# A minibinder against a Verrucomicrobiaceae response regulator

The target is a response regulator transcription factor from Verrucomicrobiaceae, possibly a single domain of it.

Target sequence: MPERIFIVDDHPMMHEGLARLLVQEGWEICGGAANADEALNRVMEARPDILILDISLPGKNGLELLKDLLALSPKLSVLVFSMHDEMLYAERVMRAGAKGYIMKDESADELLKAIRAILSGGVYLSPTVSSHLLRNLAGTRARGQIGLDRLTDRELEVFEMVGRGKSNQQISEQLRISPRTVDAHRTHIKTKLGLPDAAALMREAVLWIEHGKTGSSHAFRRTLASPDGREEGNGEQDASSGFKE

Starting binder sequence: LHSGRTAAEFIRELERQYALVETKEQLLQLYEFALVVLIRNGDNGVTDDEYEQIIQFIKRAERELNQ

Here is the predicted structure of the unmutated complex.
């Protein structure tokens, strides 16, 4: 029987494009959703082997949806497929229990490799993220250079958009929240990161994005000079068969 | 650590699986698996020596993947 794939993305063209690609590989598209409520209502009946999740959904925070899906179905394999910068999101996503993170600007071949790795019982991370995580775990980091792990998922989205030069109005429109709410998030980010004013917030956000823009090898080398290394694993879905000795 | 196994048992399983590796794809899967276990488990129930052994395993795998 072909493996069963469920797609969560709010763009109809993405559903169509993924369906064509994945069916050519011999997989079945057993369902889809365009928003969080549909995903939560449909996933249990569809019983997919893997769920492809875009965390950039309108309204509800996609990382919270990931957590809700895994609470509903703890054995569900989720591959996050996102426009969001992997250096900002991949660690959070993997710590929450996803089986992989891949950016939408990757090749179709790379997406297929990620799906195959997860369906075979493994995980998928880009080389950029893997090297970053190893350096953090090995203790080759400066703690607290930017305490981004203190940001809520919504605050991280705002921080990323500030670093990309989005106005409060653009942020408000893209996240479907009021400008007053955007201002509240910016205030909370400044407080949590110890930044004194809006100019400092802008500089810090831009600096972080520029590390990601310099390519994986440059981003790795700069990040590894100042990584945070403490991480918690959720290893319940891995190769437990490998511990028979 | 993982699945209630001790860190020592986990280290032995990593080495056992490594001995069975025949392709770079298999090595990459083992490398990424070990990374994710550490991310999710952190240092819970792991001595400094055991943690360093796991890190050295992962570094060895990374070096081979880059050959």

All structures here are computed, and so is every verdict on whether a change strengthens, weakens or maintains binding; nothing is measured.

## The contact face of helices 2 and 3

The starting binder is our baseline, and the first variant combines F10->D, R40->S and K59->Y. F10, in helix 1, has no stable target contact. R40, in helix 2, hydrogen-bonds to the backbone of target M94 and A98 and lies against G97, near the like-charged K99. Binder K59, in helix 3, rests on target L134. The combination is predicted to be strongly deleterious. No reliable bound arrangement emerges, and the damage cannot be assigned to any one change.

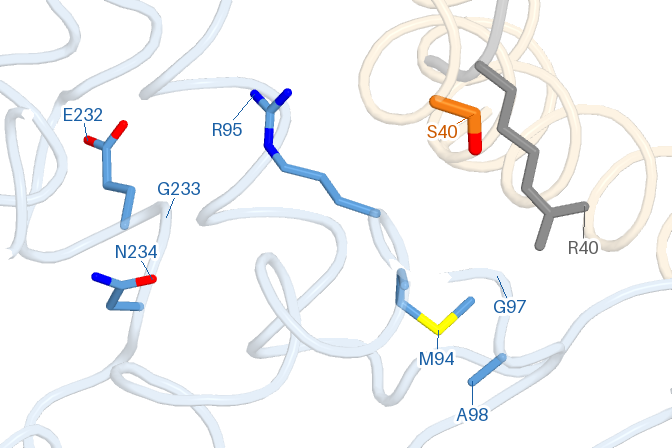
R40->S, with the old side chain in gray, the new one in orange, and target residues including M94, R95, G97 and A98 in blue. Dashes in these pictures mark polar contacts in a single prediction; a bond that most other predictions lack is treated as absent in the text.

L35->R replaces a helix 2 leucine that sits against target S130, L133 and L134. The prediction is strongly deleterious, and the binder can no longer be placed with confidence. A largely nonpolar patch probably cannot compensate for stripping water from a charged side chain.

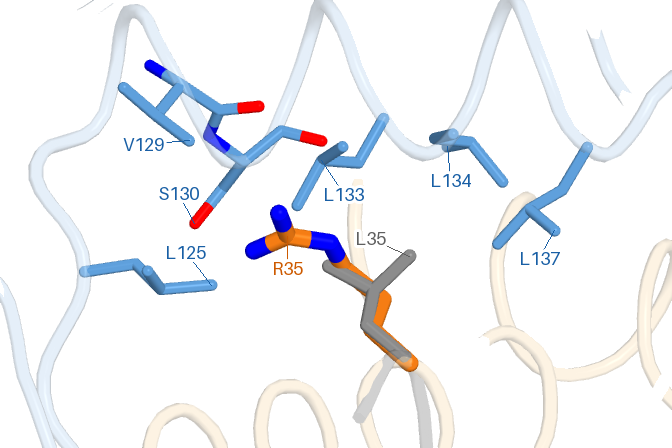
L35->R, overlaid on the baseline pose beside target S130, L133 and L134.

Now take R40->S alone, which exchanges the arginine bonded to the target backbone at M94 and A98. This change is predicted to be deleterious, with the pose left uncertain. Serine is presumably too short to reach the backbone carbonyls that accept arginine's hydrogen bonds.

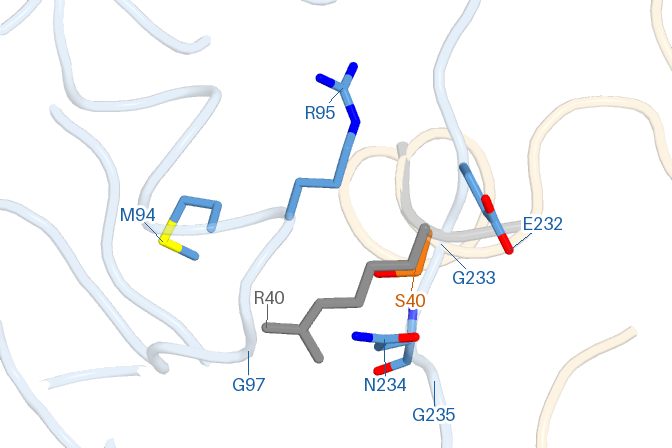
R40->S, overlaid on the baseline pose near target M94, R95 and G97.

Y31->E, L38->G and N41->E all fall in helix 2. Y31 touches target S130 and L38 touches target L137, while N41 has no consistent partner. Together they are predicted to be strongly deleterious, and they yield no dependable complex. Lost nonpolar surface and glycine's tendency to loosen helices are both plausible causes.

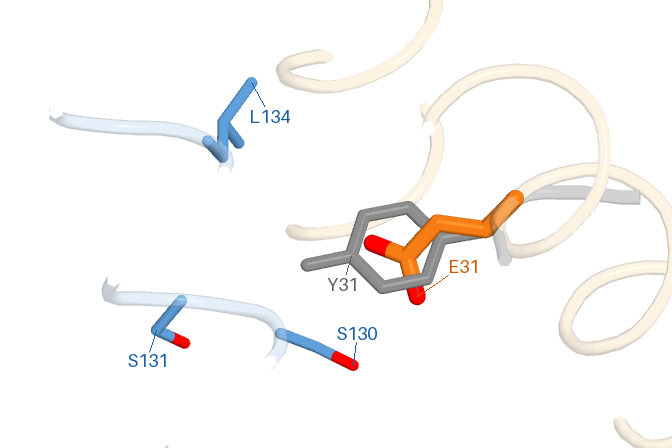
Y31->E, overlaid on the baseline pose with target S130, S131 and L134.

Another variant joins E9->W, L38->K and Y51->Q. E9, in helix 1, makes no lasting contact. L38 and the helix 3 residue Y51 both lean on target L137, whose backbone also hydrogen-bonds to the tyrosine. A strongly deleterious effect is predicted, with no convincing pose. Surrounding target L137 with more polar side chains may be responsible, although the changes are not separated.

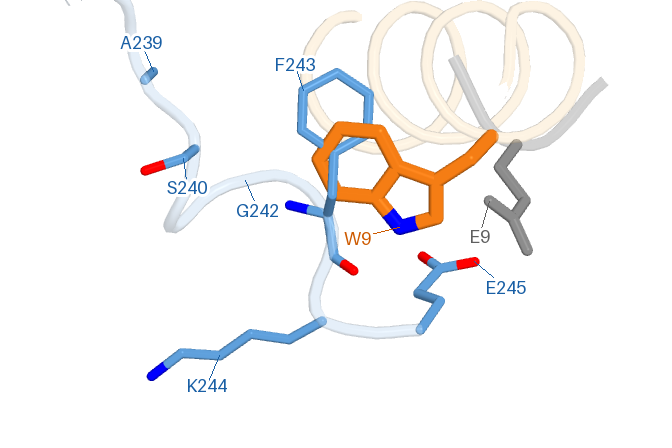
E9->W, overlaid on the baseline pose near target F243, K244 and E245.

## The N-terminal loop and the middle of helix 2

R5->K alters a binder loop residue with no regular target partner. The swap is predicted to be neutral, so the starting sequence remains the baseline. Lysine keeps the charge and likewise finds no partner, which probably explains the indifference, even though binder V36 gains a contact with target M94.

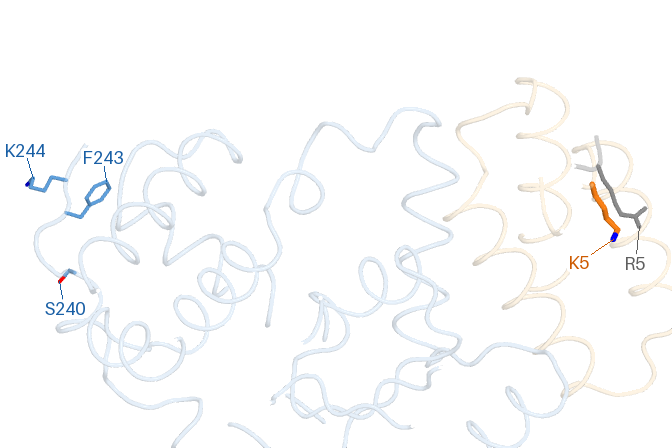
R5->K, shown with target S240, F243 and K244.

L35->I puts an isomer in place of the leucine that meets target S130, L133 and L134. It is predicted to be beneficial and enters the baseline. I35 retains target S130 and L133 but not L134, so the contacts alone do not explain the gain. Given the arginine result, this site seems to prefer a nonpolar side chain, and isoleucine's shape may simply fit better.

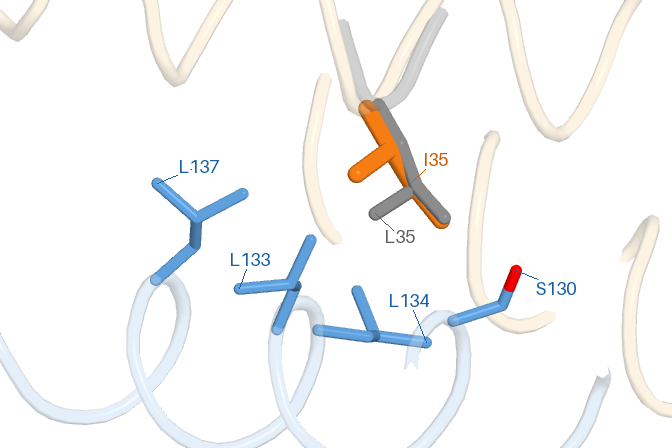
L35->I beside target S130, L133, L134 and L137.

With E32->L, we turn to a helix 2 glutamate that only grazes target V123, Y124, L125 and S130. Here the predicted effect is strongly beneficial, and the change is carried forward with I35. L32 nestles against target V123 and L125, and the binder shifts. Its Q29 now meets target G122 and hydrogen-bonds to the V123 backbone, its Y31 hydrogen-bonds to target S130, and its V36 leaves target V123. Replacing a charge with a hydrocarbon likely lets the helix settle onto this hydrophobic patch.

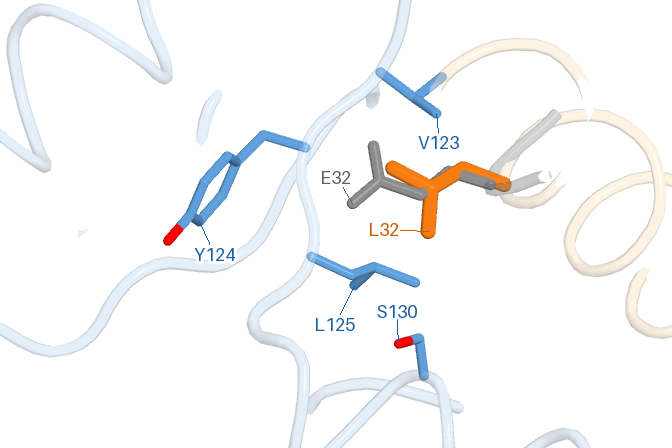
E32->L facing target V123, Y124, L125 and S130.

## The hydrogen-bonding positions and their neighbors

Consider L38->F, R40->K and E62->Q together. In the baseline, L38 contacts target L137, and R40 bonds to the backbone of target M94 and A98 while touching R95 and G97. Binder E62, in helix 3, hydrogen-bonds to target S131 and touches L134. This variant is predicted to be deleterious. In a shifted pose, F38 still meets target L137 and Q62 keeps only the bond to target S131, while K40 merely rests on target R95. Binder I39 gains target L137, and binder D43 and V46 form polar links to target R141, but these do not compensate. Losing the backbone bonds at position 40 is a plausible cause, though it is not isolated here.

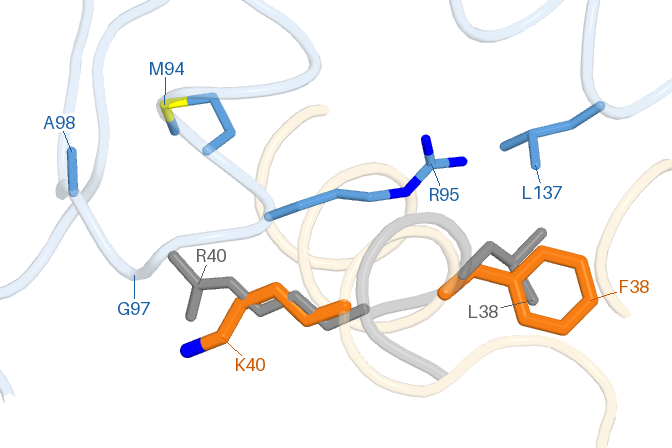
R40->K and L38->F with target M94, R95, G97, A98 and L137.

Y31->L removes the ring and hydroxyl of a tyrosine that both presses on and hydrogen-bonds to target S130. On its own, this is predicted to be strongly deleterious. L31 holds no stable contact, and the binder moves, separating its I35 from target S130 and its K59 and E62 from target L134. Hydrophobicity alone seems insufficient here; tyrosine's reach and polar tip may help orient the binder.

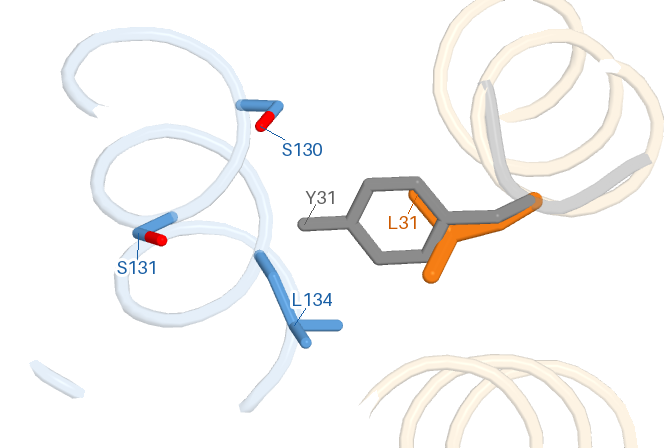
Y31->L near target S130, S131 and L134.

V37->Y enlarges a helix 2 residue that does not steadily engage the target. The variant is predicted to be neutral and is not retained. Y37 also stays off the target, which may be why it matters little. Meanwhile, the pose adjusts: binder F33 reaches target G122 and V123, and binder E62 loses its packing against target L134.

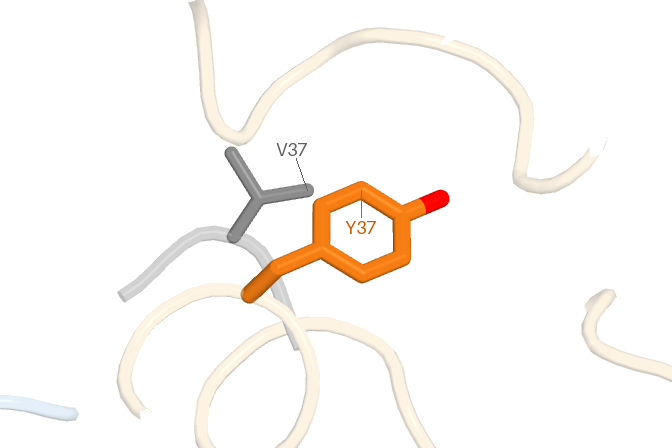
V37->Y, with no target residue near enough to be drawn.

Y31->W, I35->L and E62->M act along one target helix. Y31 hydrogen-bonds to target S130, I35 touches target S130 and L133, and E62 engages target S131 and L134. The set is predicted to be strongly deleterious. W31 still touches target S130 and L35 regains target L134, but M62 only brushes that leucine and binder K59 leaves it. The repositioned binder also links to target R141 through D43 and V46. The missing hydrogen bonds to both target serines may contribute, as may reversing the earlier change at position 35.

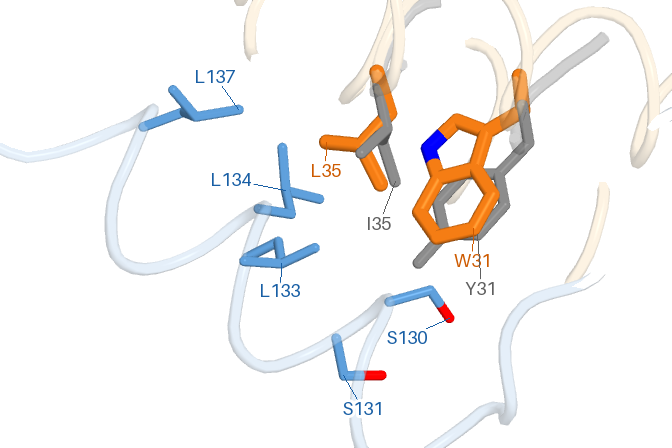
I35->L and Y31->W against target S130, S131, L133, L134 and L137.

## The periphery and the end of helix 2

The next variant brings together S3->F, V37->Y and I58->A. Neither the loop residue S3 nor V37 has a persistent target contact, whereas I58, in helix 3, lies on target L134. These changes are predicted to be beneficial, and all three join the baseline. F3 reaches target V123, A58 still touches target L134, and Y37 remains without a partner. As the pose shifts, binder F33 gains target G122 and V123, and binder I35 gains target L134. Binder K59 and E62 lose that leucine, and binder I39 loses target L133. Since V37->Y alone is neutral, extra nonpolar coverage by F3 or a closer approach allowed by A58 may be at work, but neither is tested separately.

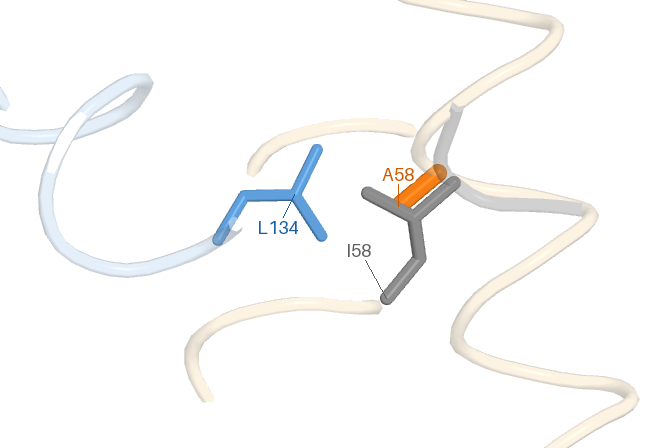
I58->A next to target L134.

R12->A shortens a helix 1 arginine that has no settled contact with the target. The predicted result is neutral, leaving the baseline unchanged. A12 makes no contact either, suggesting that this position contributes little, although binder I39 does lose touch with target L137.

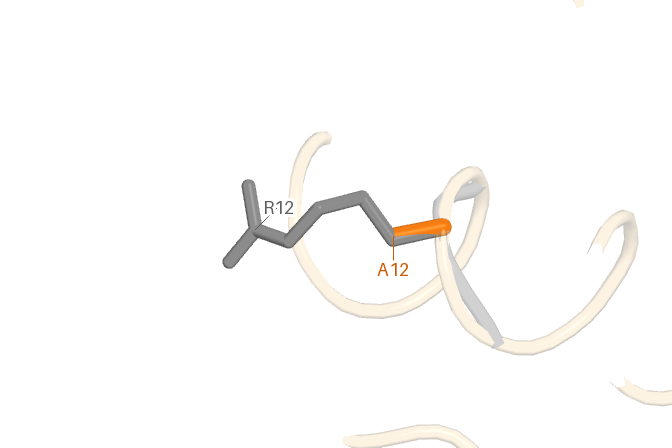
R12->A, with the old binder overlaid on the new pose and no target residue close enough to be drawn.

R40->D reverses the charge of a residue that now hydrogen-bonds to the backbone of target M94, G97 and A98. The reversal is predicted to be deleterious. D40 scarcely reaches target M94, while binder F3 loses target V123 and binder I39 loses target E91. An acid might look attractive near target K99, but aspartate is short and cannot donate hydrogen bonds to carbonyls. Alongside the serine and lysine variants, this suggests that the site rewards arginine's reach and multiple donors more than any particular charge.

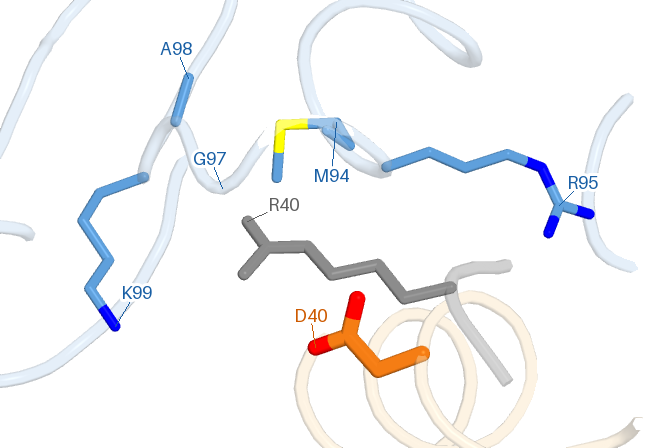
R40->D with target M94, R95, G97, A98 and K99.

## The interface as a whole

The best design carries S3->F, E32->L, L35->I, V37->Y and I58->A. It is predicted to bind far better than the start, and its interface is modelled with confidence.

Final binder sequence: LHFGRTAAEFIRELERQYALVETKEQLLQLYLFAIVYLIRNGDNGVTDDEYEQIIQFAKRAERELNQ

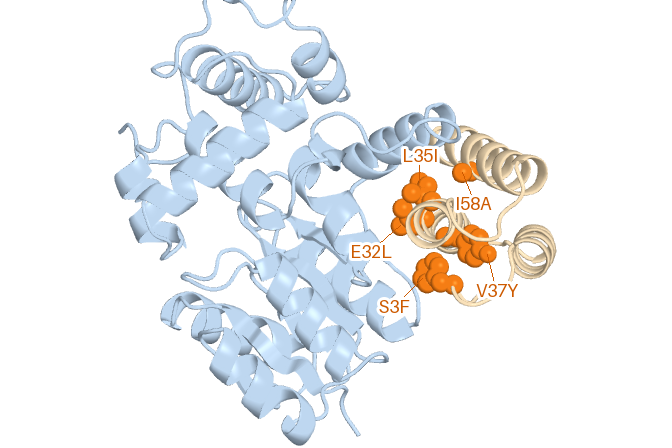
The final complex, with the target in pale blue, the binder in pale orange and the side chains that differ from the start as orange spheres.

The predictions favor a nonpolar face on binder helix 2: leucine at 32 for target V123 and L125, and isoleucine at 35 for target S130, L133 and L134. Binder F3 and F33 extend this surface over target V123, and binder L38, I39, Y51 and I55 gather around target L137, though their individual contributions are untested. Alanine is enough at position 58 in this design.

Around that face, the predictions favor well-placed hydrogen bonds, especially from tyrosine at 31 to target S130 and from arginine at 40 to the target backbone at M94, G97 and A98. Binder Q29, Y51 and E62 add further hydrogen bonds, and binder D48 forms a salt bridge with target R141.

The choices to avoid, by these predictions, are a charge at 32 or 35, leucine at 31, and a short side chain at 40. Glycine or lysine at 38 is also suspect, though each appears only alongside other changes.